# Nanobody variants against a fungal TUDOR domain protein

The target was the hypervirulence associated protein TUDOR domain-containing protein from Mucoromycota, possibly a single domain of it: MPVGKNDIKLGDRVEYHPIGGAPQLSTGVVEEILTETRAAGDTGVIVQASEEEPRIVIKNDNTGKASAYKLTNIEKKL

The starting binder was a nanobody (VHH): QVQLQESGGGLVQAGGSLRLSCAASGYDSPIIFMGWYRQAPGKEREFVAAINSRGQILYADSVKGRFTISRDNAKNTVYLQMNSLKPEDTAVYYCAALTLRSPRELYWGQGTQVTVSS

Backbone model:
Amino acid sequence: MPVGKNDIKLGDRVEYHPIGGAPQLSTGVVEEILTETRAAGDTGVIVQASEEEPRIVIKNDNTGKASAYKLTNIEKKL
Amino acid sequence: QVQLQESGGGLVQAGGSLRLSCAASGYDSPIIFMGWYRQAPGKEREFVAAINSRGQILYADSVKGRFTISRDNAKNTVYLQMNSLKPEDTAVYYCAALTLRSPRELYWGQGTQVTVSS
């Protein structure tokens, strides 16, 4: 069952695909939920975001780095 | 405490041009993002254009080809050149910024009014 925008909250732990379309999974913690376009994560990359298509900033459990992802990158809540 | 001062707003006829400026001061760490947003009466604030410290630029689809963002790194000032203005561009335009030490919370300017008459 795909994860919807209302299923994700700050502080949630998630399993996700860092590379879309690839089988590799990582785990992390949701640090921000962005609903407007702005710079995101540790890299400061400007990401497009809206209420309809939010971006989820996830801090990777292994590396400690935070990056922004689409909801479709998230496999499930943990 | 970061302060952002917008200028250059005003009244202009459709088809005209304006140039907005936003000067940053009071920052205690480098500015890593500066952007323009706008809010028309009764509407939610929307993204217009932004630039980050790596030179990435992004425009909202509604302004592509008409608006150009640029930055003077020496002055921590960003500019928004607005050409071919339309009445639907009428809004209060806000500058916003992120700093390296506070990368999650936007600092906002007070806004400058842009009014485009037909």
């Amino acid at each position: 069952m795909p994860v919807g925008k209302n299923d994700i909250k700050l502080g949630d732990r998630v399993e996700y695909h860092p590379i879309g379309g690839a089988p590799q999974l990582s785990t992390g913690v949701v640090e921000e939920i962005l609903t407007e376009t702005r710079a995101a994560g540790d890299t400061g990359v400007i990401v497009q975001a809206s209420e309809e298509e939010p971006r989820i900033v996830i801090k990777n459990d292994n590396t400690g780095k935070a990056s922004a992802y689409k909801l479709t990158n998230i496999e499930k809540k943990l | 405490q970061v302060q952002l001062q917008e200028s250059g707003g005003g009244l202009v006829q459709a088809g005209g041009s304006l140039r907005l400026s936003c000067a940053a001061s009071g920052y205690d760490s480098p500015i890593i993002f500066m952007g323009w947003y706008r809010q028309a009466p009764g509407k939610e604030r929307e993204f217009v254009a932004a630039i980050n410290s790596r030179g990435q630029i992004l425009y909202a689809d509604s302004v592509k080809g008409r608006f150009t963002i640029s930055r003077d790194n020496a002055k921590n000032t960003v500019y928004l050149q607005m050409n071919s203005l339309k009445p639907e561009d009428t809004a209060v335009y806000y500058c916003a910024a992120l700093t390296l030490r506070s990368p999650r919370e936007l600092y906002w300017g007070q806004g400058t009014q842009v009014t485009v008459s037909s």

The site centred on target residues 36 to 48, a stretch of strand and loop, with the acidic Glu31 and Glu32 nearby. The nanobody approached with all three CDR loops and its framework, where Tyr37 hydrogen-bonded to the backbone of target Thr37, Phe47 rested against that threonine, and Arg45 formed a salt bridge with target Glu36. Numbering runs sequentially along each chain and follows no antibody scheme.

All structures and rankings here were computed, and none was checked by experiment. Each variant was built on, and compared with, the parent sequence, meaning the best design up to that point.

## CDR3 and the acidic pair

The first variant, S102W, replaced a CDR3 serine that had no steady contact with the target. It ranked higher and became the parent sequence. Trp102 lay against target Glu31 and Glu32, although binder Arg104 lost its salt bridge to Glu31 and Pro103 lost a backbone hydrogen bond to target Arg38. The broad indole ring probably helped by covering glutamate side chains that serine was too short to reach.

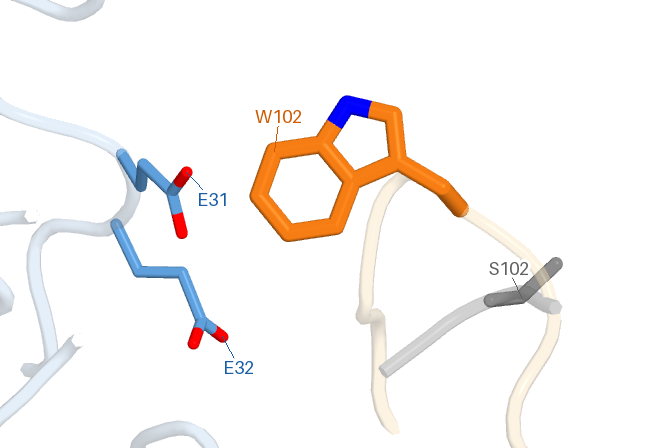
S102W beside target Glu31 and Glu32, with the old binder laid onto the new pose, the old side chain gray, the new one orange and target residues blue. The close-ups each come from a single predicted structure, whose polar contacts are dashed; a bond that most other predictions lack is treated as absent in the text.

## CDR1 at the centre of the site

F33L changed a CDR1 phenylalanine that sat against target Arg38, Ala39 and Ile46. The variant ranked far lower, and no reliable binding pose emerged. Leucine is hydrophobic too, but its branched shape may have fitted poorly where a flat ring had been.

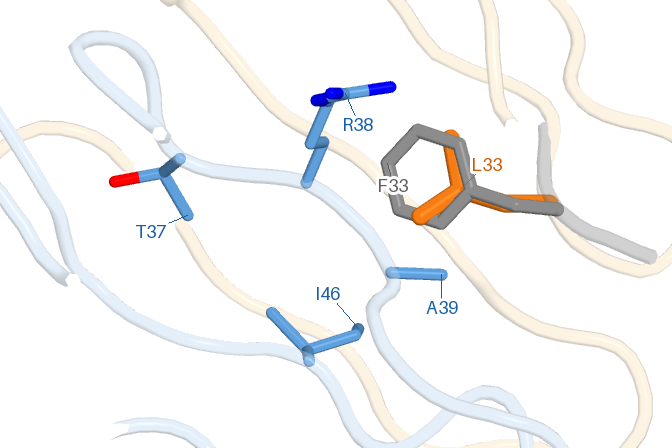
F33L with target Thr37, Arg38, Ala39 and Ile46.

F33A removed the same ring from its place against target Arg38, Ala39 and Ile46. The modelled interface improved, and the change was kept. Ala33 only grazed target Ala39 and Gly44, but binder Ile32 and Asn52 now packed against Gly44, and binder Ala50 against target Ile46, while a few other contacts lapsed. A methyl group may have let the surrounding residues settle closer, whereas leucine offered neither that room nor the shape of the ring.

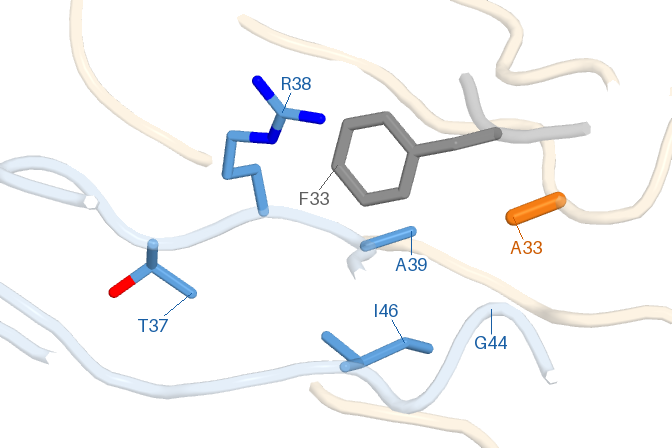
F33A with target Thr37, Arg38, Ala39, Gly44 and Ile46.

## CDR2 and the strand around target Ile46

R54G took away a CDR2 arginine that leaned on target Thr43. The ranking was essentially unchanged, so the parent sequence stayed. Gly54 made no lasting contact, which suggested that the arginine had contributed little.

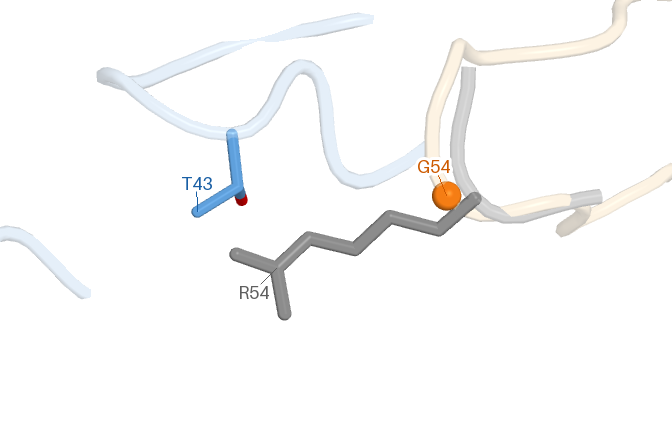
R54G near target Thr43.

I57Y put an aromatic ring in place of a binder isoleucine that just brushed target Ile46. This variant ranked about level with the parent sequence and was not adopted. Tyrosine made the same glancing contact, so its extra bulk apparently found nothing to cover.

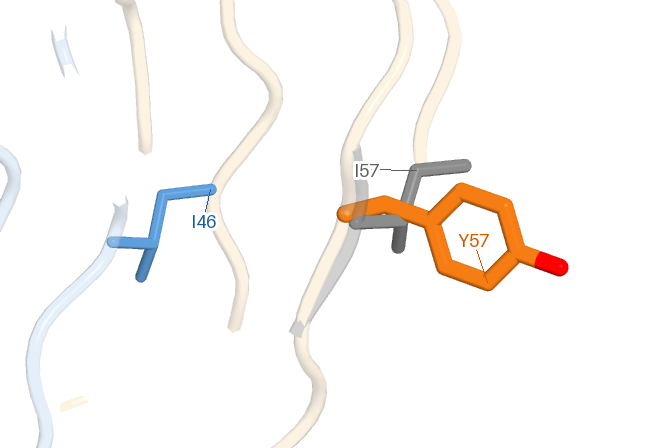
I57Y near target Ile46.

Q56A shortened a binder glutamine that, in this parent sequence, lightly touched target Val45 and Ile46. The modelled interface neither improved nor deteriorated appreciably, and glutamine was retained. Ala56 still skimmed Ile46, and the longer side chain seemed dispensable in this setting.

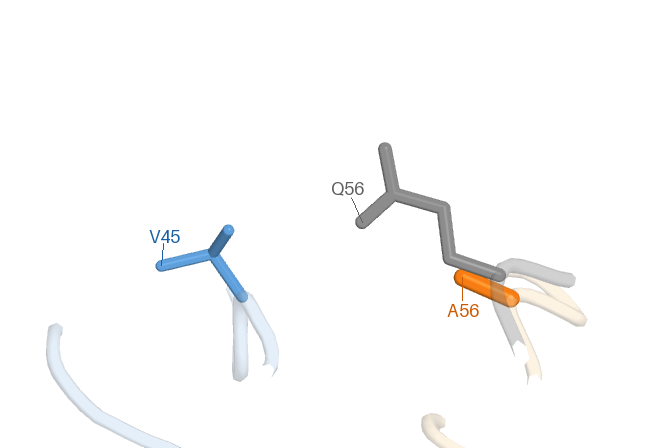
Q56A near target Val45.

A50V+L98P changed two binder residues: Ala50, which contacted target Ile46, and CDR3 Leu98, which covered target Ala39 and Ala40. The pair was predicted to weaken binding greatly. Val50 still met Ile46, but Pro98 barely reached target Arg38, and binder Ile32 and Asn52 both lost their packing on target Gly44. Proline may have distorted CDR3, or valine may have crowded the interface; the variant could not separate the two.

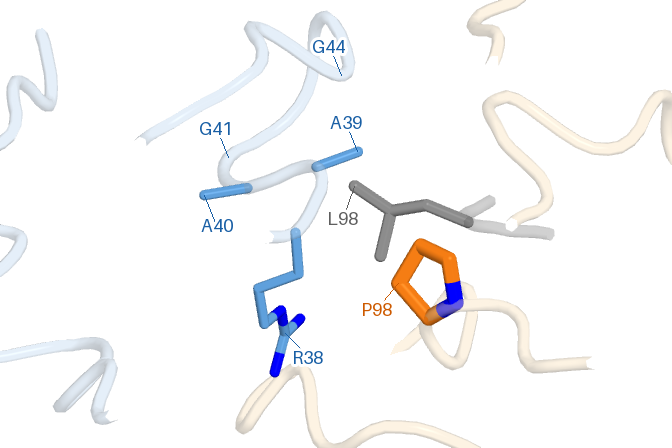
L98P with target Arg38, Ala39, Ala40, Gly41 and Gly44.

L58F enlarged a binder leucine that nestled against target Ile46 and Gln48. It ranked much worse, with no dependable pose for the complex. The rigid ring was probably too large, or the wrong shape, for the space beside Ile46.

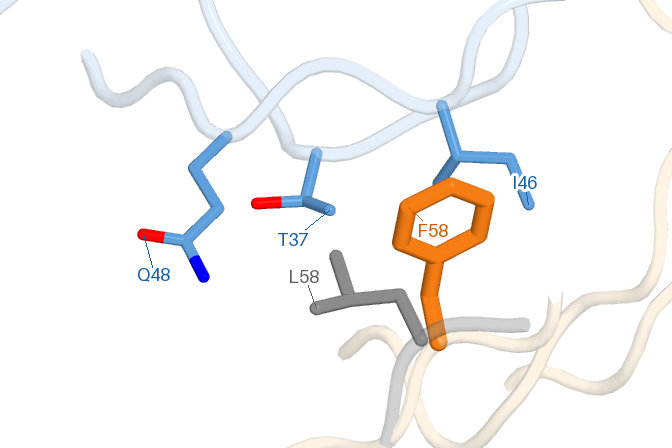
L58F laid onto the earlier pose, with target Thr37, Ile46 and Gln48.

P30Y+R54I+L58A combined changes to binder Pro30, which had no steady contact, Arg54, which touched target Thr43, and Leu58, which met target Ile46 and Gln48. The modelled interface deteriorated sharply. Neither Tyr30 nor Ile54 engaged the target, and Ala58 reached Ile46 but not Gln48. Lost packing at position 58 was a plausible cause, though the other changes may have altered the loops.

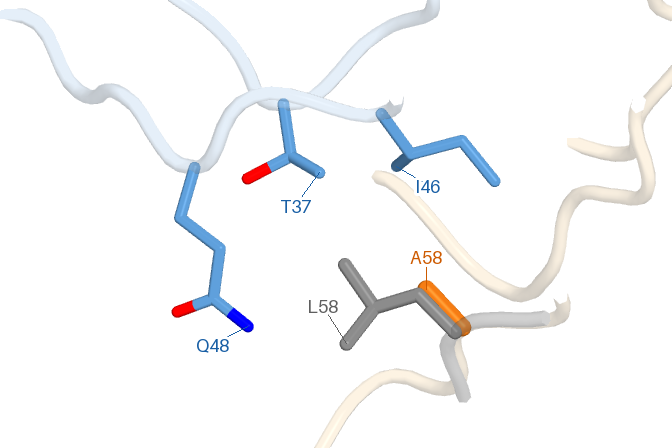
L58A with target Thr37, Ile46 and Gln48.

## CDR3 and the loop through target Asp42

R54G+L100G+E105I replaced binder Arg54, beside target Thr43; Leu100, against target Asp42; and Glu105, in faint contact with target Arg38. The variant ranked better and took over as the parent sequence. None of the new residues touched the target steadily, yet binder Arg104 regained its salt bridge with target Glu31, Ile32 reached target Thr43, and Asn52 packed against target Ile46. Binder Leu98 lost contact with target Ala40. R54G alone had been neutral, so the benefit probably involved the CDR3 changes, perhaps through greater flexibility or less negative charge near an acidic surface.

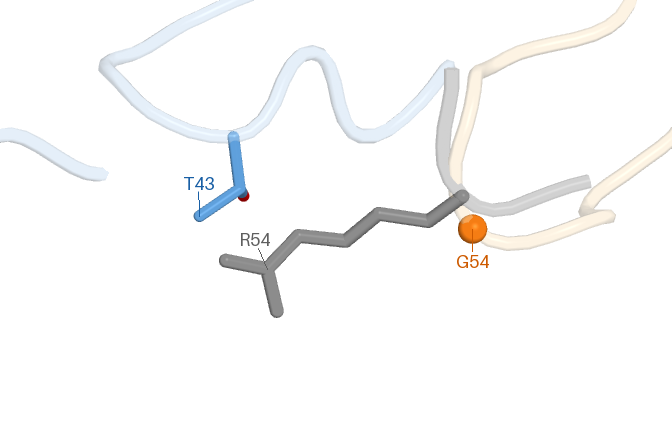
R54G near target Thr43.

L98Q+R104H altered binder Leu98, which lay on target Ala39, and Arg104. That arginine formed salt bridges with target Glu31, Glu32 and Asp42, touched Gly41 and made a backbone hydrogen bond with Arg38. The variant ranked far lower and could not be placed on the target with confidence. Histidine is shorter than arginine and mostly uncharged, while glutamine brings a polar group to a nonpolar patch, so either could have been responsible.

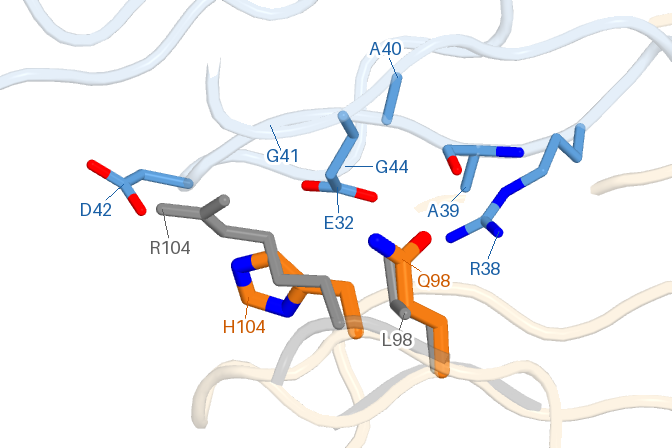
R104H and L98Q laid onto the earlier pose, with target Glu32, Arg38 through Asp42, and Gly44.

A50V+L98I+L106P changed binder Ala50, Leu98 and Leu106, which contacted target Ile46, Ala39 and Arg38 respectively. The modelled interface became much worse. All three replacements kept those partners, and Ile98 also reached Arg38, but binder Ile32 came away from target Thr43 and Gly44, and Asn52 stopped packing on Gly44. The earlier variant containing A50V had lost the same Gly44 contacts, hinting that valine held the surfaces apart, although it was never tried alone.

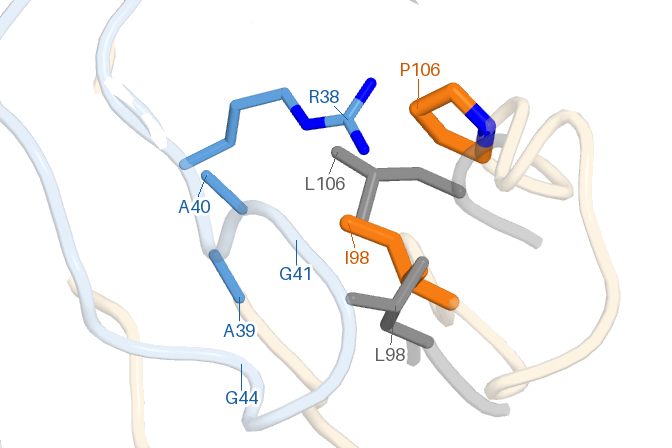
L98I and L106P with target Arg38 through Gly41, and Gly44.

L98F+I105P exchanged binder Leu98, on target Ala39, and Ile105, which had no steady partner. This combination was predicted to strengthen binding and became the parent sequence. Phe98 spread across target Ala39, Ala40 and Gly44, while Pro105 grazed target Arg38; binder Asn52 gave up its packing on Gly44. Such small target residues leave a shallow surface that suits a flat ring, and proline may have stiffened CDR3, but neither change was isolated.

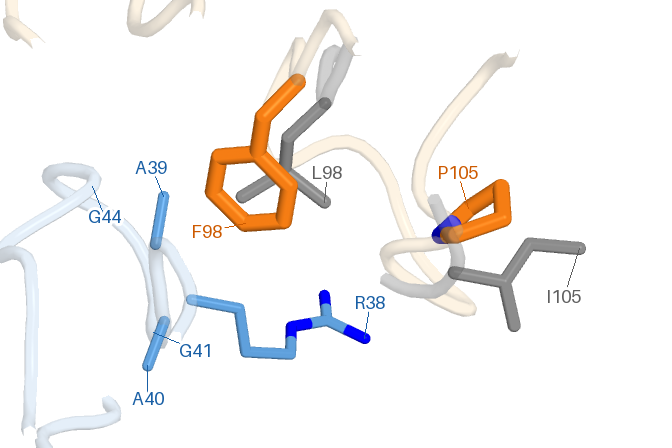
L98F and I105P with target Arg38 through Gly41, and Gly44.

## The CDR loops around target Gly44 and Arg38

N52M replaced a CDR2 asparagine that hydrogen-bonded to the backbone of target Gly44 and rested against Ile46. The ranking fell steeply, and no trustworthy pose was found. Methionine is longer and cannot donate a side-chain hydrogen bond, so it probably removed an anchor while adding bulk.

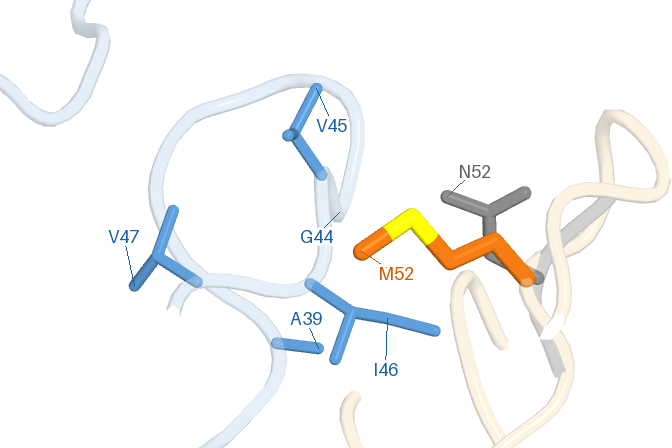
N52M laid onto the earlier pose, with target Ala39 and Gly44 through Val47.

A33Y+Q56N+W102R changed three binder residues. Ala33 lightly touched target Ala39 and Gly44, Gln56 by now packed against target Ile46 and hydrogen-bonded to its backbone, and Trp102 lay on target Glu31. The variant ranked far worse, and its pose was uncertain. Tyrosine may have overfilled the space next to the newly introduced Phe98, though the other changes also put contacts at risk. Placing arginine near the target's glutamates did not rescue the combination.

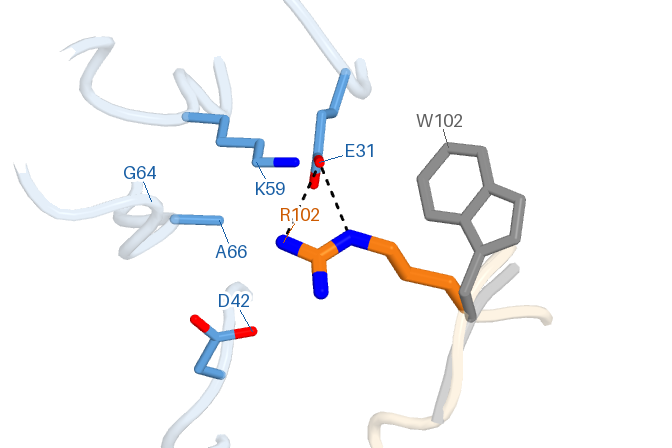
W102R with target Glu31, Asp42, Lys59, Gly64 and Ala66.

I32H+L58Y+P103H substituted binder Ile32, against target Thr43 and Gly44; Leu58, against target Ile46 and Gln48; and Pro103, just touching target Glu32. Predicted binding weakened greatly, with no well-defined complex. The result matched the earlier cost of an aromatic ring at position 58, but the two histidines could also have contributed.

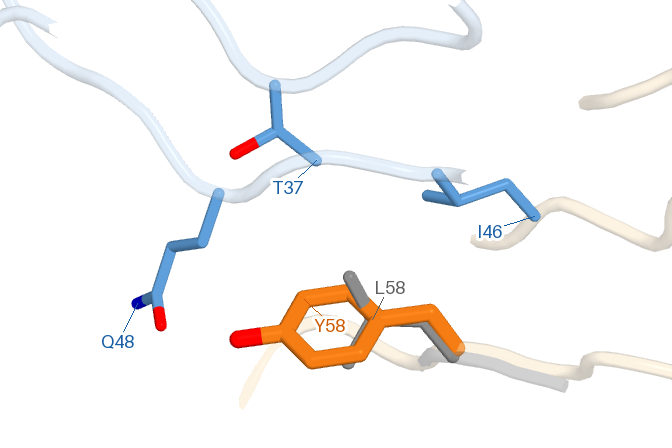
L58Y with target Thr37, Ile46 and Gln48.

I32L moved the branch point of the binder side chain that covered target Thr43 and Gly44. It ranked much the same, and isoleucine stayed. Leu32 kept only the Thr43 contact, suggesting some tolerance for a similar aliphatic residue.

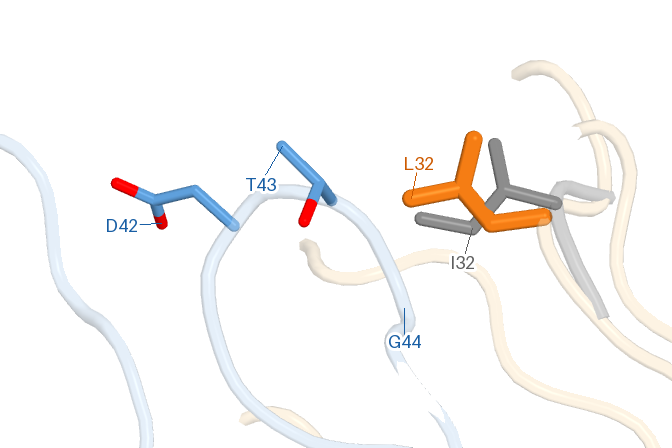
I32L with target Asp42, Thr43 and Gly44.

W102S+L106F changed binder Trp102, on target Glu31, and Leu106, on target Arg38. The modelled interface deteriorated badly. Phe106 still met Arg38, but Ser102 made no steady contact, and binder Arg104 lost its salt bridges to target Glu31 and Glu32. Since S102W alone had helped, losing the tryptophan was the likelier cause, though a part for Phe106 could not be excluded.

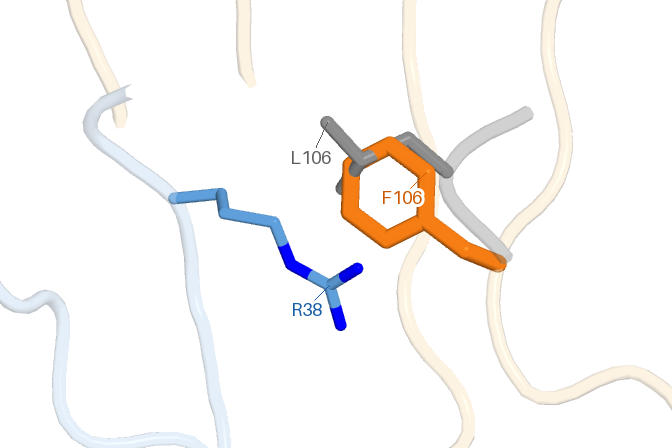
L106F beside target Arg38.

## The resulting interface

The best design carried F33A+R54G+L98F+L100G+S102W+E105P, ranked far higher than the starting nanobody and had a confidently predicted interface: QVQLQESGGGLVQAGGSLRLSCAASGYDSPIIAMGWYRQAPGKEREFVAAINSGGQILYADSVKGRFTISRDNAKNTVYLQMNSLKPEDTAVYYCAAFTGRWPRPLYWGQGTQVTVSS

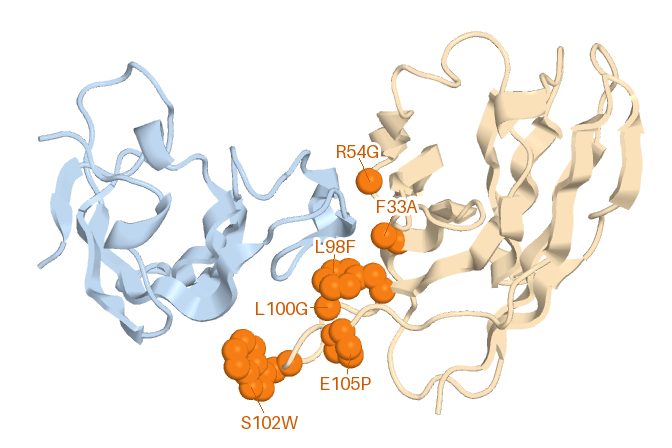
The whole final complex, with the target pale blue, the binder pale orange and side chains that differ from the start as orange spheres.

The predictions favor a binder that meets the target's acidic patch with a long, positive side chain at position 104, where arginine bridged target Glu31, Glu32 and Asp42, and with tryptophan at 102. They favor nonpolar cover for the small residues in the middle: phenylalanine at binder position 98, isoleucine or leucine at 32, and a small alanine at 33 to leave room.

Around target Gly44 and Ile46, the models favor binder Asn52 for its hydrogen bond, with Ala50 and Leu58 for a close fit. Framework Tyr37, Arg45 and Phe47 kept their contacts but were never varied, and binder positions 54, 56 and 57 each tolerated a substitution. The single changes to avoid are leucine at 33, methionine at 52 and phenylalanine at 58. Valine at 50, proline or glutamine at 98 and histidine at 104 also look unfavorable, though they appeared only in combinations.